Client: The target is a DNA-binding helix-turn-helix protein from Sphingobacteriaceae: MSSVDLNYKVKINHKYSYPHKFNIPNLKYEIYFITWQVIMSQFRYVKHIRNDDIIKALGQRVRDLRSERKLTMEKLAELSGIDYRQLSYIELGQTDPGLSTLHAIAKGLDITLSFLMDSESLR

The starting nanobody, numbered sequentially, is: QVKLQQSGGGLVQPGGSLRLSCAASESISSNNYLGWYRQAPGNQRELVATITSSGRTDYADSVKGRFTISRDNAKNTVYLQMNNLEPGDTAVYYCNLLYDYGTEPLKEYWGQGTQVTVSS

Co-folded model of the target and the binder:
């Protein structure tokens, strides 16, 4: 399965019903607050749900393990049998790597896939 | 904050040559990886060429033998020599720097882009 962006934008299937602005004191502030809350509520519905946090945490985990072993990005990519640009995208949190790629990286680090994934930041 | 300033590019006839330059505002002599990407209208951005701090180069199949990436660490500049240009090379070209500070996360920097147009 290709990487799926879990941050979906939800299309709003109905128009807002905004109260007309009134130039009456206090009512104007109430209309602004009501409108603002309706708008913020709709933005929550449009929010893309993407696992950006876990993707970035994985990238940081890989980076930490590589640094601990004093490996350059080029060397880890060589040991893993992957392209170093692909490794850079993973470490930068720009791509959601597949299981086979994760396993290859774990082999390059001389660890198990289980150990790679065993991090508090990945929970 | 590293800034990448690109120069070169322009309009050239098929079979012609251009050299793109990308100057970094900080030293590029260690722990970095430089590259060129390009994006043609209606297409996804694609990697064109890379060069590591040790000088190892890689190229997209479509440009092998025609393009040469090089670096001049004293000038903090990466180059792309483009020979025997074809209309399919028409794109905006971007330089890219990956900086590996060792104990910090990778940093990625992009140049502003330069247009290359190959047309008779």
């Amino acid at each position: 399965m290709s990487s799926v962006d879990l941050n979906y934008k939800v299309k709003i299937n109905h128009k807002y019903s905004y109260p007309h602005k009134f130039n009456i004191p206090n009512l104007k502030y109430e209309i602004y607050f009501i409108t603002w809350q309706v708008i913020m509520s709709q933005f929550r519905y449009v929010k893309h749900i993407r696992n950006d946090d876990i993707i970035k945490a994985l990238g940081q985990r890989v980076r930490d393990l590589r640094s601990e072993r004093k490996l350059t990005m080029e060397k880890l990519a060589e040991l893993s049998g992957i392209d170093y640009r692909q490794l850079s995208y993973i470490e930068l949190g720009q791509t959601d790597p597949g299981l086979s790629t994760l396993h290859a990286i774990a082999k390059g680090l001389d660890i198990t896939l289980s150990f790679l994934m065993d991090s508090e930041s990945l929970r | 904050q590293v800034k990448l300033q690109q120069s070169g590019g322009g309009l050239v006839q098929p079979g012609g040559s251009l050299r793109l330059s990308c100057a970094a505002s900080e030293s590029i002599s260690s722990n970095n990886y430089l590259g060129w990407y390009r994006q043609a209208p209606g297409n996804q951005r694609e990697l064109v060429a890379t060069i590591t701090s040790s000088g190892r180069t890689d190229y997209a199949d479509s440009v092998k033998g025609r393009f040469t990436i090089s670096r001049d660490n004293a000038k903090n500049t990466v180059y792309l020599q483009m020979n025997n240009l074809e209309p399919g090379d028409t794109a905006v070209y971007y330089c890219n720097l990956l900086y590996d500070y060792g104990t910090e996360p990778l940093k990625e920097y992009w140049g502003q882009g330069t247009q290359v147009t190959v047309s008779s």

Consultant: Every structure and outcome here is computed, with no experimental confirmation.

Client: In the binder's CDR3, Pro105 grazes target Gln60 and Arg63, while Leu106 rests against target Met73, Ser88 and Leu92. What is the verdict on P105G+L106R?

Consultant: Strongly detrimental, by prediction. No reliable binding pose emerges. Arginine may suit that largely nonpolar patch poorly, and glycine may loosen the loop.

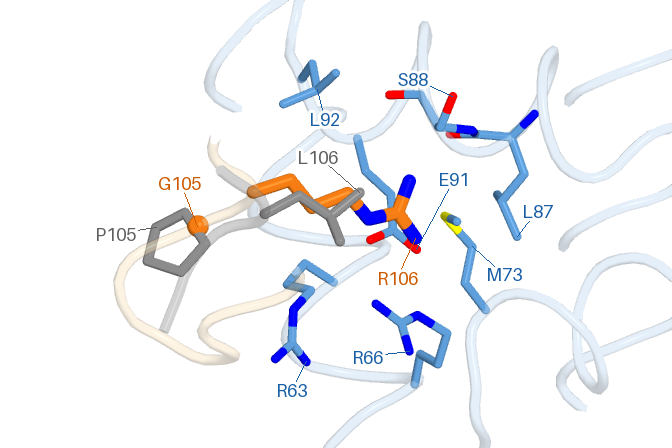
P105G+L106R on the parent's pose, with old side chains gray, new ones orange and target residues blue, including Arg63, Met73 and Leu92. Throughout, dashed lines are the polar contacts of just the one model drawn; only those that persist from model to model count as bonds in the text.

Client: Binder Leu98 lightly touches the same three target residues as Leu106. In what direction would L98R+L106W move binding?

Consultant: Sharply downward in the prediction, with no convincing complex. Tryptophan may be too bulky for the patch, or arginine too polar beside it.

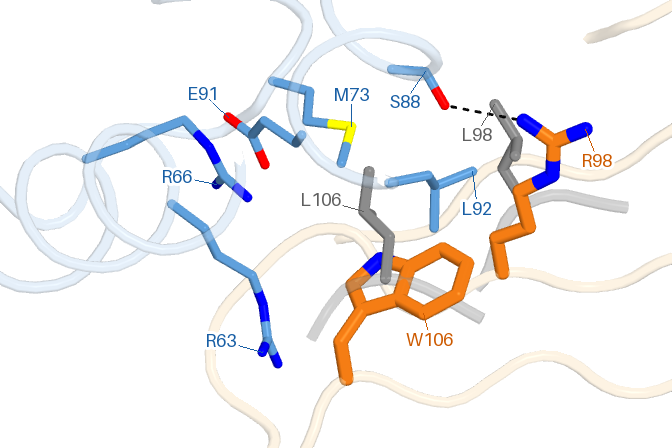
L98R+L106W near target Met73, Ser88 and Leu92.

Client: Binder Asp58 brushes target Arg85, and binder Glu108 lies against target Leu92 and hydrogen-bonds to Gln94. Would D58E+E108D raise or lower binding?

Consultant: It is expected to lower it greatly, and the binder's placement becomes uncertain. Both charges are preserved, so length probably matters; a shorter Asp108 might not reach target Gln94.

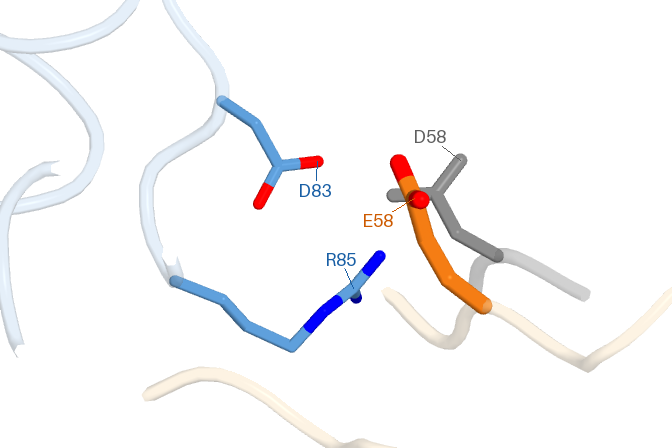
D58E beside target Asp83 and Arg85.

Client: In CDR2, Thr50 hydrogen-bonds to target Tyr84 and packs against it and Arg85. Binder Gly102 bonds through its backbone to target Arg63 and Ser67. After T50S+G102L, does the nanobody bind more or less avidly?

Consultant: More avidly, the prediction suggests, so this variant becomes the parent. Ser50 keeps the hydrogen bond but loses the packing. Leu102 keeps the Ser67 bond and settles against target Lys70 and Leu71, while the backbone of binder Tyr101 picks up Arg63. The added nonpolar contact plausibly helps, though neither mutation is tested alone.

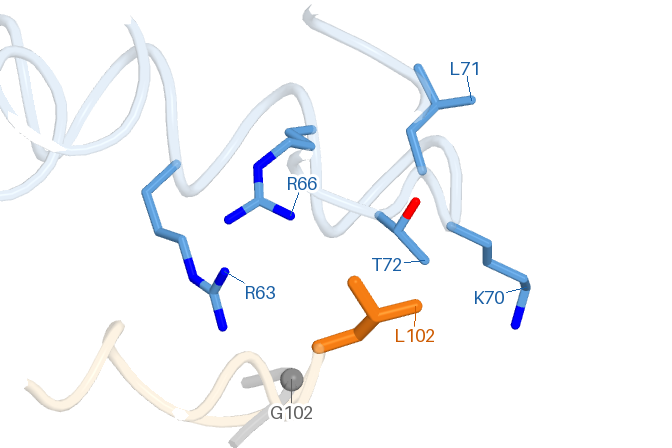
G102L near target Arg63, Lys70 and Leu71.

Client: In CDR1, Tyr33 lies against target Met73, Glu74 and Tyr84 and hydrogen-bonds to the Glu74 backbone. What is the verdict on Y33V+L106Q, which also replaces the leucine on the Met73 patch?

Consultant: Predicted to be severely detrimental. No dependable pose remains. Valine lacks tyrosine's reach and hydroxyl, and glutamine is polar, so both may weaken the hold around target Met73.

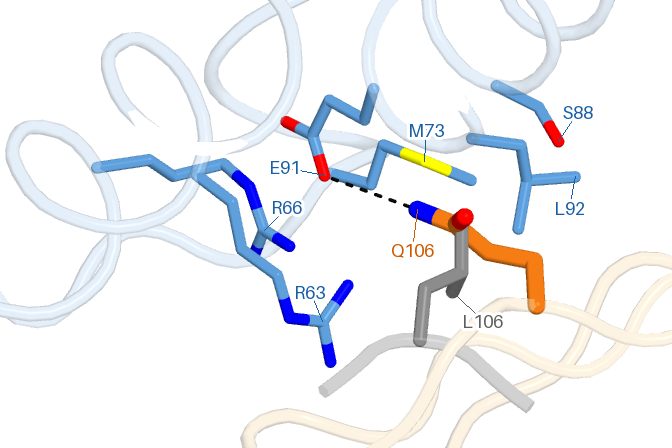
L106Q near target Met73, Ser88 and Leu92.

Client: Binder Leu34 and Glu104 make backbone hydrogen bonds to target Arg85 and Arg63, respectively. Which way would L34I+E104D move binding?

Consultant: Downward, as modelled. Asp104 keeps its bond and binder Leu106 gains contact with Arg63, but Ile34 only skims Arg85. Isoleucine branches close to the backbone, which may disturb the bond there.

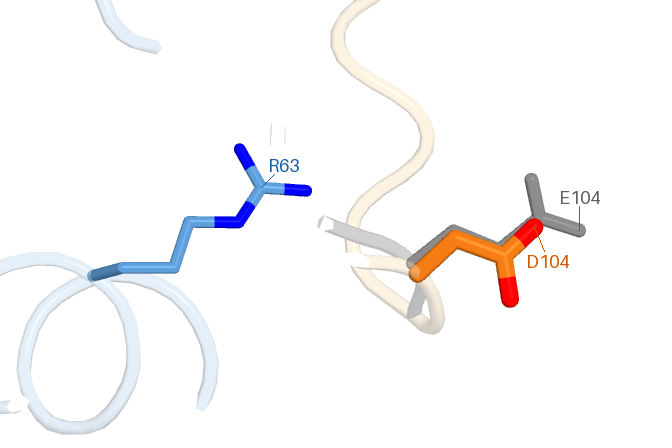
E104D beside target Arg63.

Client: Would L34F+L106A raise or lower binding? It replaces the leucines facing target Arg85 and the Met73 patch.

Consultant: Lower it substantially, by prediction. Phe34 retains the backbone bond, but Ala106 hardly reaches target Arg63, Met73 and Leu92. Binder Leu98 now leans on Met73, apparently without making up for the space alanine leaves empty.

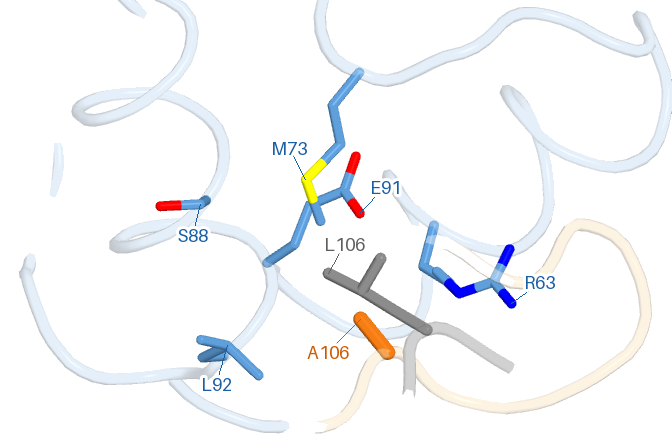
L106A near target Arg63, Met73 and Leu92.

Client: Y33F+L102G removes the hydroxyl from the ring beside target Glu74 and the side chain against target Lys70 and Leu71. Is binding more or less avid?

Consultant: Far less avid in the prediction, with no trustworthy pose. The starting design docks with Gly102, so I suspect the lost hydroxyl contributes, although the mutations are not separated.

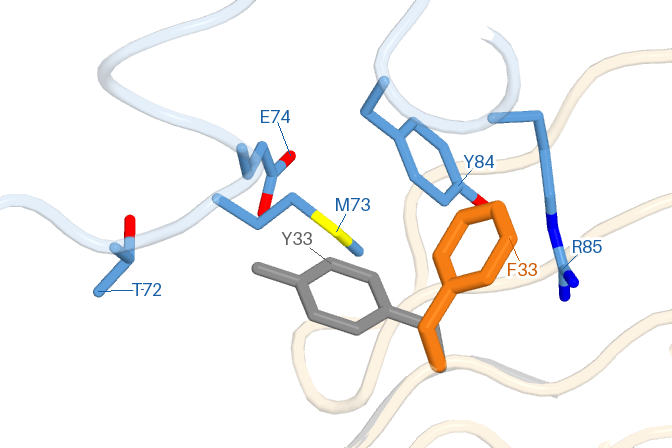
Y33F on the parent's pose, near target Met73, Glu74 and Tyr84.

Client: Binder Asn96 hydrogen-bonds to target Arg85, and Leu106 still covers the Met73 patch. What is the verdict on N96E+L106D?

Consultant: Highly detrimental, as computed. The complex is too uncertain to assign contacts. Glutamate could in principle pair with Arg85, but burying aspartate against methionine and leucine is probably costly.

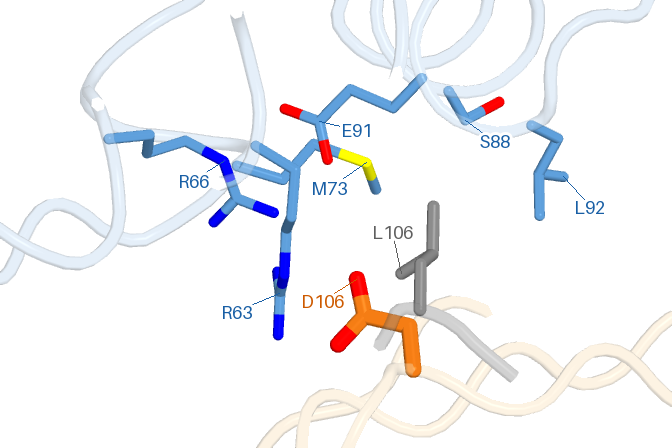
L106D on the parent's pose, near target Met73, Ser88 and Leu92.

Client: Binder Asp100 forms salt bridges with target Arg63 and Arg66 and hydrogen-bonds to the Met73 backbone. Its neighbour Tyr101 bonds to Arg63 through the backbone. Where would D100N+Y101S move binding?

Consultant: Steeply downward, by prediction, leaving no credible pose. Asparagine has aspartate's shape without its charge, so lost salt bridges are a likely cause, though serine may contribute.

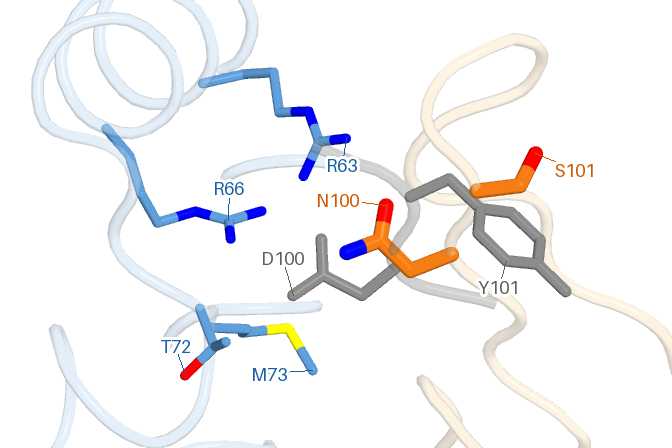
D100N+Y101S on the parent's pose, near target Arg63, Arg66 and Met73.

Client: Y33Q+P105I replaces the ring against target Met73, Glu74 and Tyr84, and the proline grazing target Arg63. Would it raise or lower binding?

Consultant: A large drop is expected, and no clear docking emerges. Glutamine can hydrogen-bond but lacks a broad aromatic face, and losing proline may also unsettle CDR3.

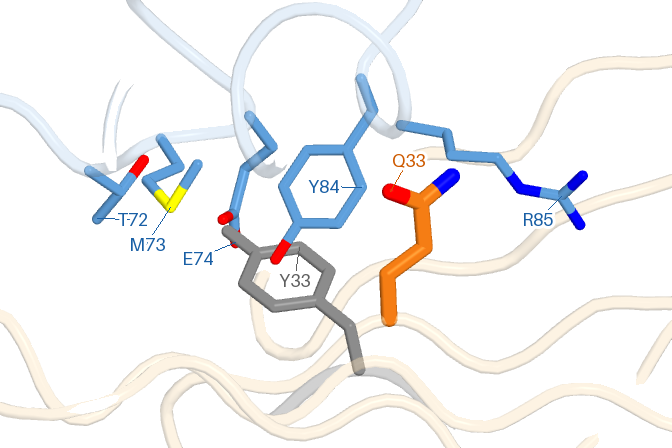
Y33Q near target Met73, Glu74 and Tyr84.

Client: D100Q+L106Q changes the aspartate bridging target Arg63 and Arg66 and the leucine on the Met73 patch. Does the nanobody bind more or less avidly?

Consultant: Much less avidly, the prediction suggests. Its position is unresolved, plausibly because it gives up charge pairing and hydrophobic packing together.

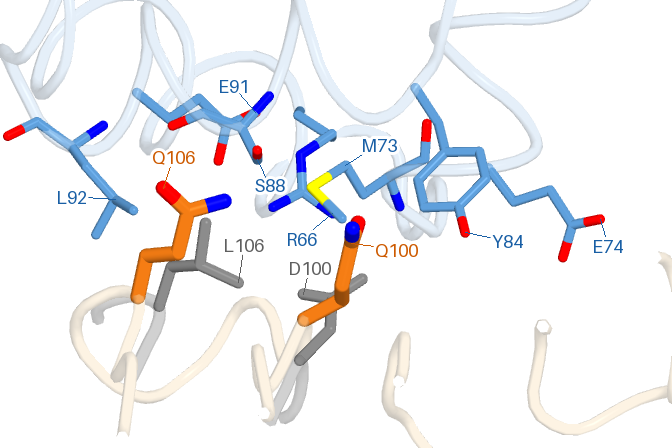
D100Q+L106Q on the parent's pose, near target Arg66, Met73 and Leu92.

Client: Binder Leu98 brushes target Met73, Arg85, Ser88 and Leu92, while binder Glu108 meets target Leu92 and Gln94. What is the verdict on L98E+E108K?

Consultant: Predicted to be very detrimental, without a reliable complex. Glu98 may bring charge too near nonpolar surface, while Lys108 cannot accept a side-chain hydrogen bond as glutamate can.

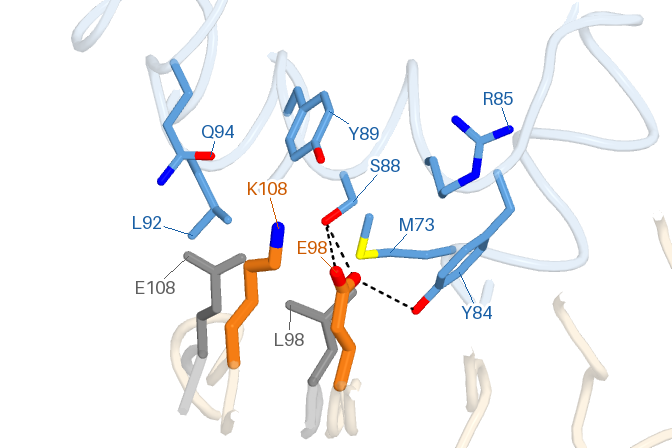
L98E+E108K near target Arg85, Leu92 and Gln94.

Client: Binder Ile28 has no lasting target contact, and Tyr101 has its backbone bond to target Arg63. In what direction would I28L+Y101D move binding?

Consultant: Upward, as modelled, making this variant the parent. Leu28 still makes no lasting contact, Asp101 keeps the backbone bond, and binder Leu98 now packs against target Arg85 and Ser88. Extra negative charge may suit the nearby arginines, but no new salt bridge appears, and the contacts do not settle the cause.

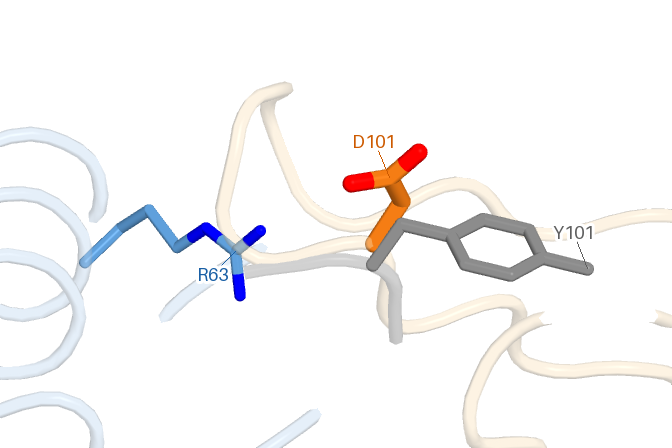
Y101D beside target Arg63.

Client: Binder Thr52 sits against target Glu74 and Tyr84, and the backbone of binder Glu104 bonds to target Arg63. Would T52N+E104L raise or lower binding?

Consultant: Lower it, by prediction. Asn52 trades that packing for a hydrogen bond to Glu74. Leu104 keeps the backbone bond, but binder Asp100 loses its salt bridge to Arg63. Either loss could explain the decline.

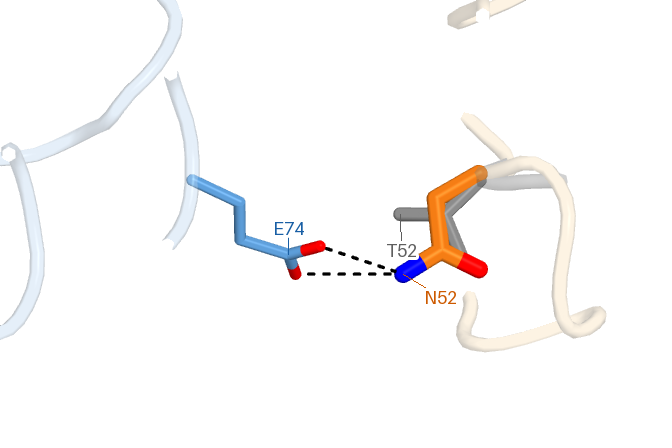
T52N beside target Glu74, with the parent laid onto the variant's pose.

Client: Which design is best overall?

Consultant: The one carrying I28L+T50S+Y101D+G102L, predicted to bind far better than the start, with a confidently modelled interface: QVKLQQSGGGLVQPGGSLRLSCAASESLSSNNYLGWYRQAPGNQRELVASITSSGRTDYADSVKGRFTISRDNAKNTVYLQMNNLEPGDTAVYYCNLLYDDLTEPLKEYWGQGTQVTVSS

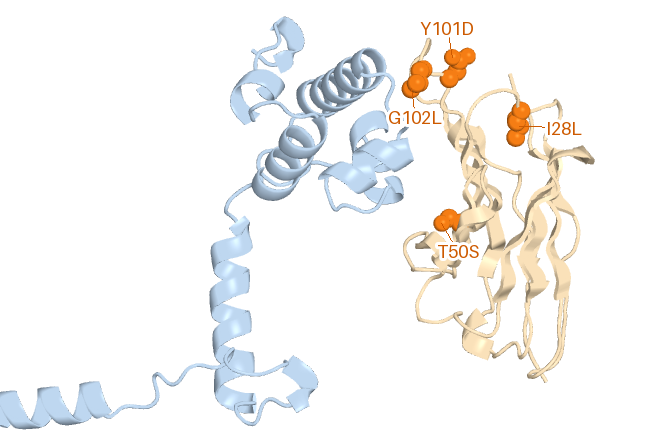
The final complex, with the target pale blue, the binder pale orange and the side chains of I28L+T50S+Y101D+G102L as orange spheres.

Client: What does this target want from a binder?

Consultant: The predictions favor tyrosine at binder position 33 against target Met73, Glu74 and Tyr84, a medium-sized hydrophobic leucine at 106 against target Met73, Ser88 and Leu92, and aspartate at 100 pairing with target Arg63 and Arg66. They also favor leucine at 102 against target Lys70 and Leu71, with Ser50 and Asp101 on the binder. Binder Leu34, Thr52, Asn96, Leu98 and Glu108 supply supporting packing and hydrogen bonds.

They argue against making binder position 106 charged, polar, tiny or bulky, charging 98, neutralizing 100, or replacing Tyr33, Pro105 or Glu108. Because all mutations come in pairs, each single-position preference remains an inference.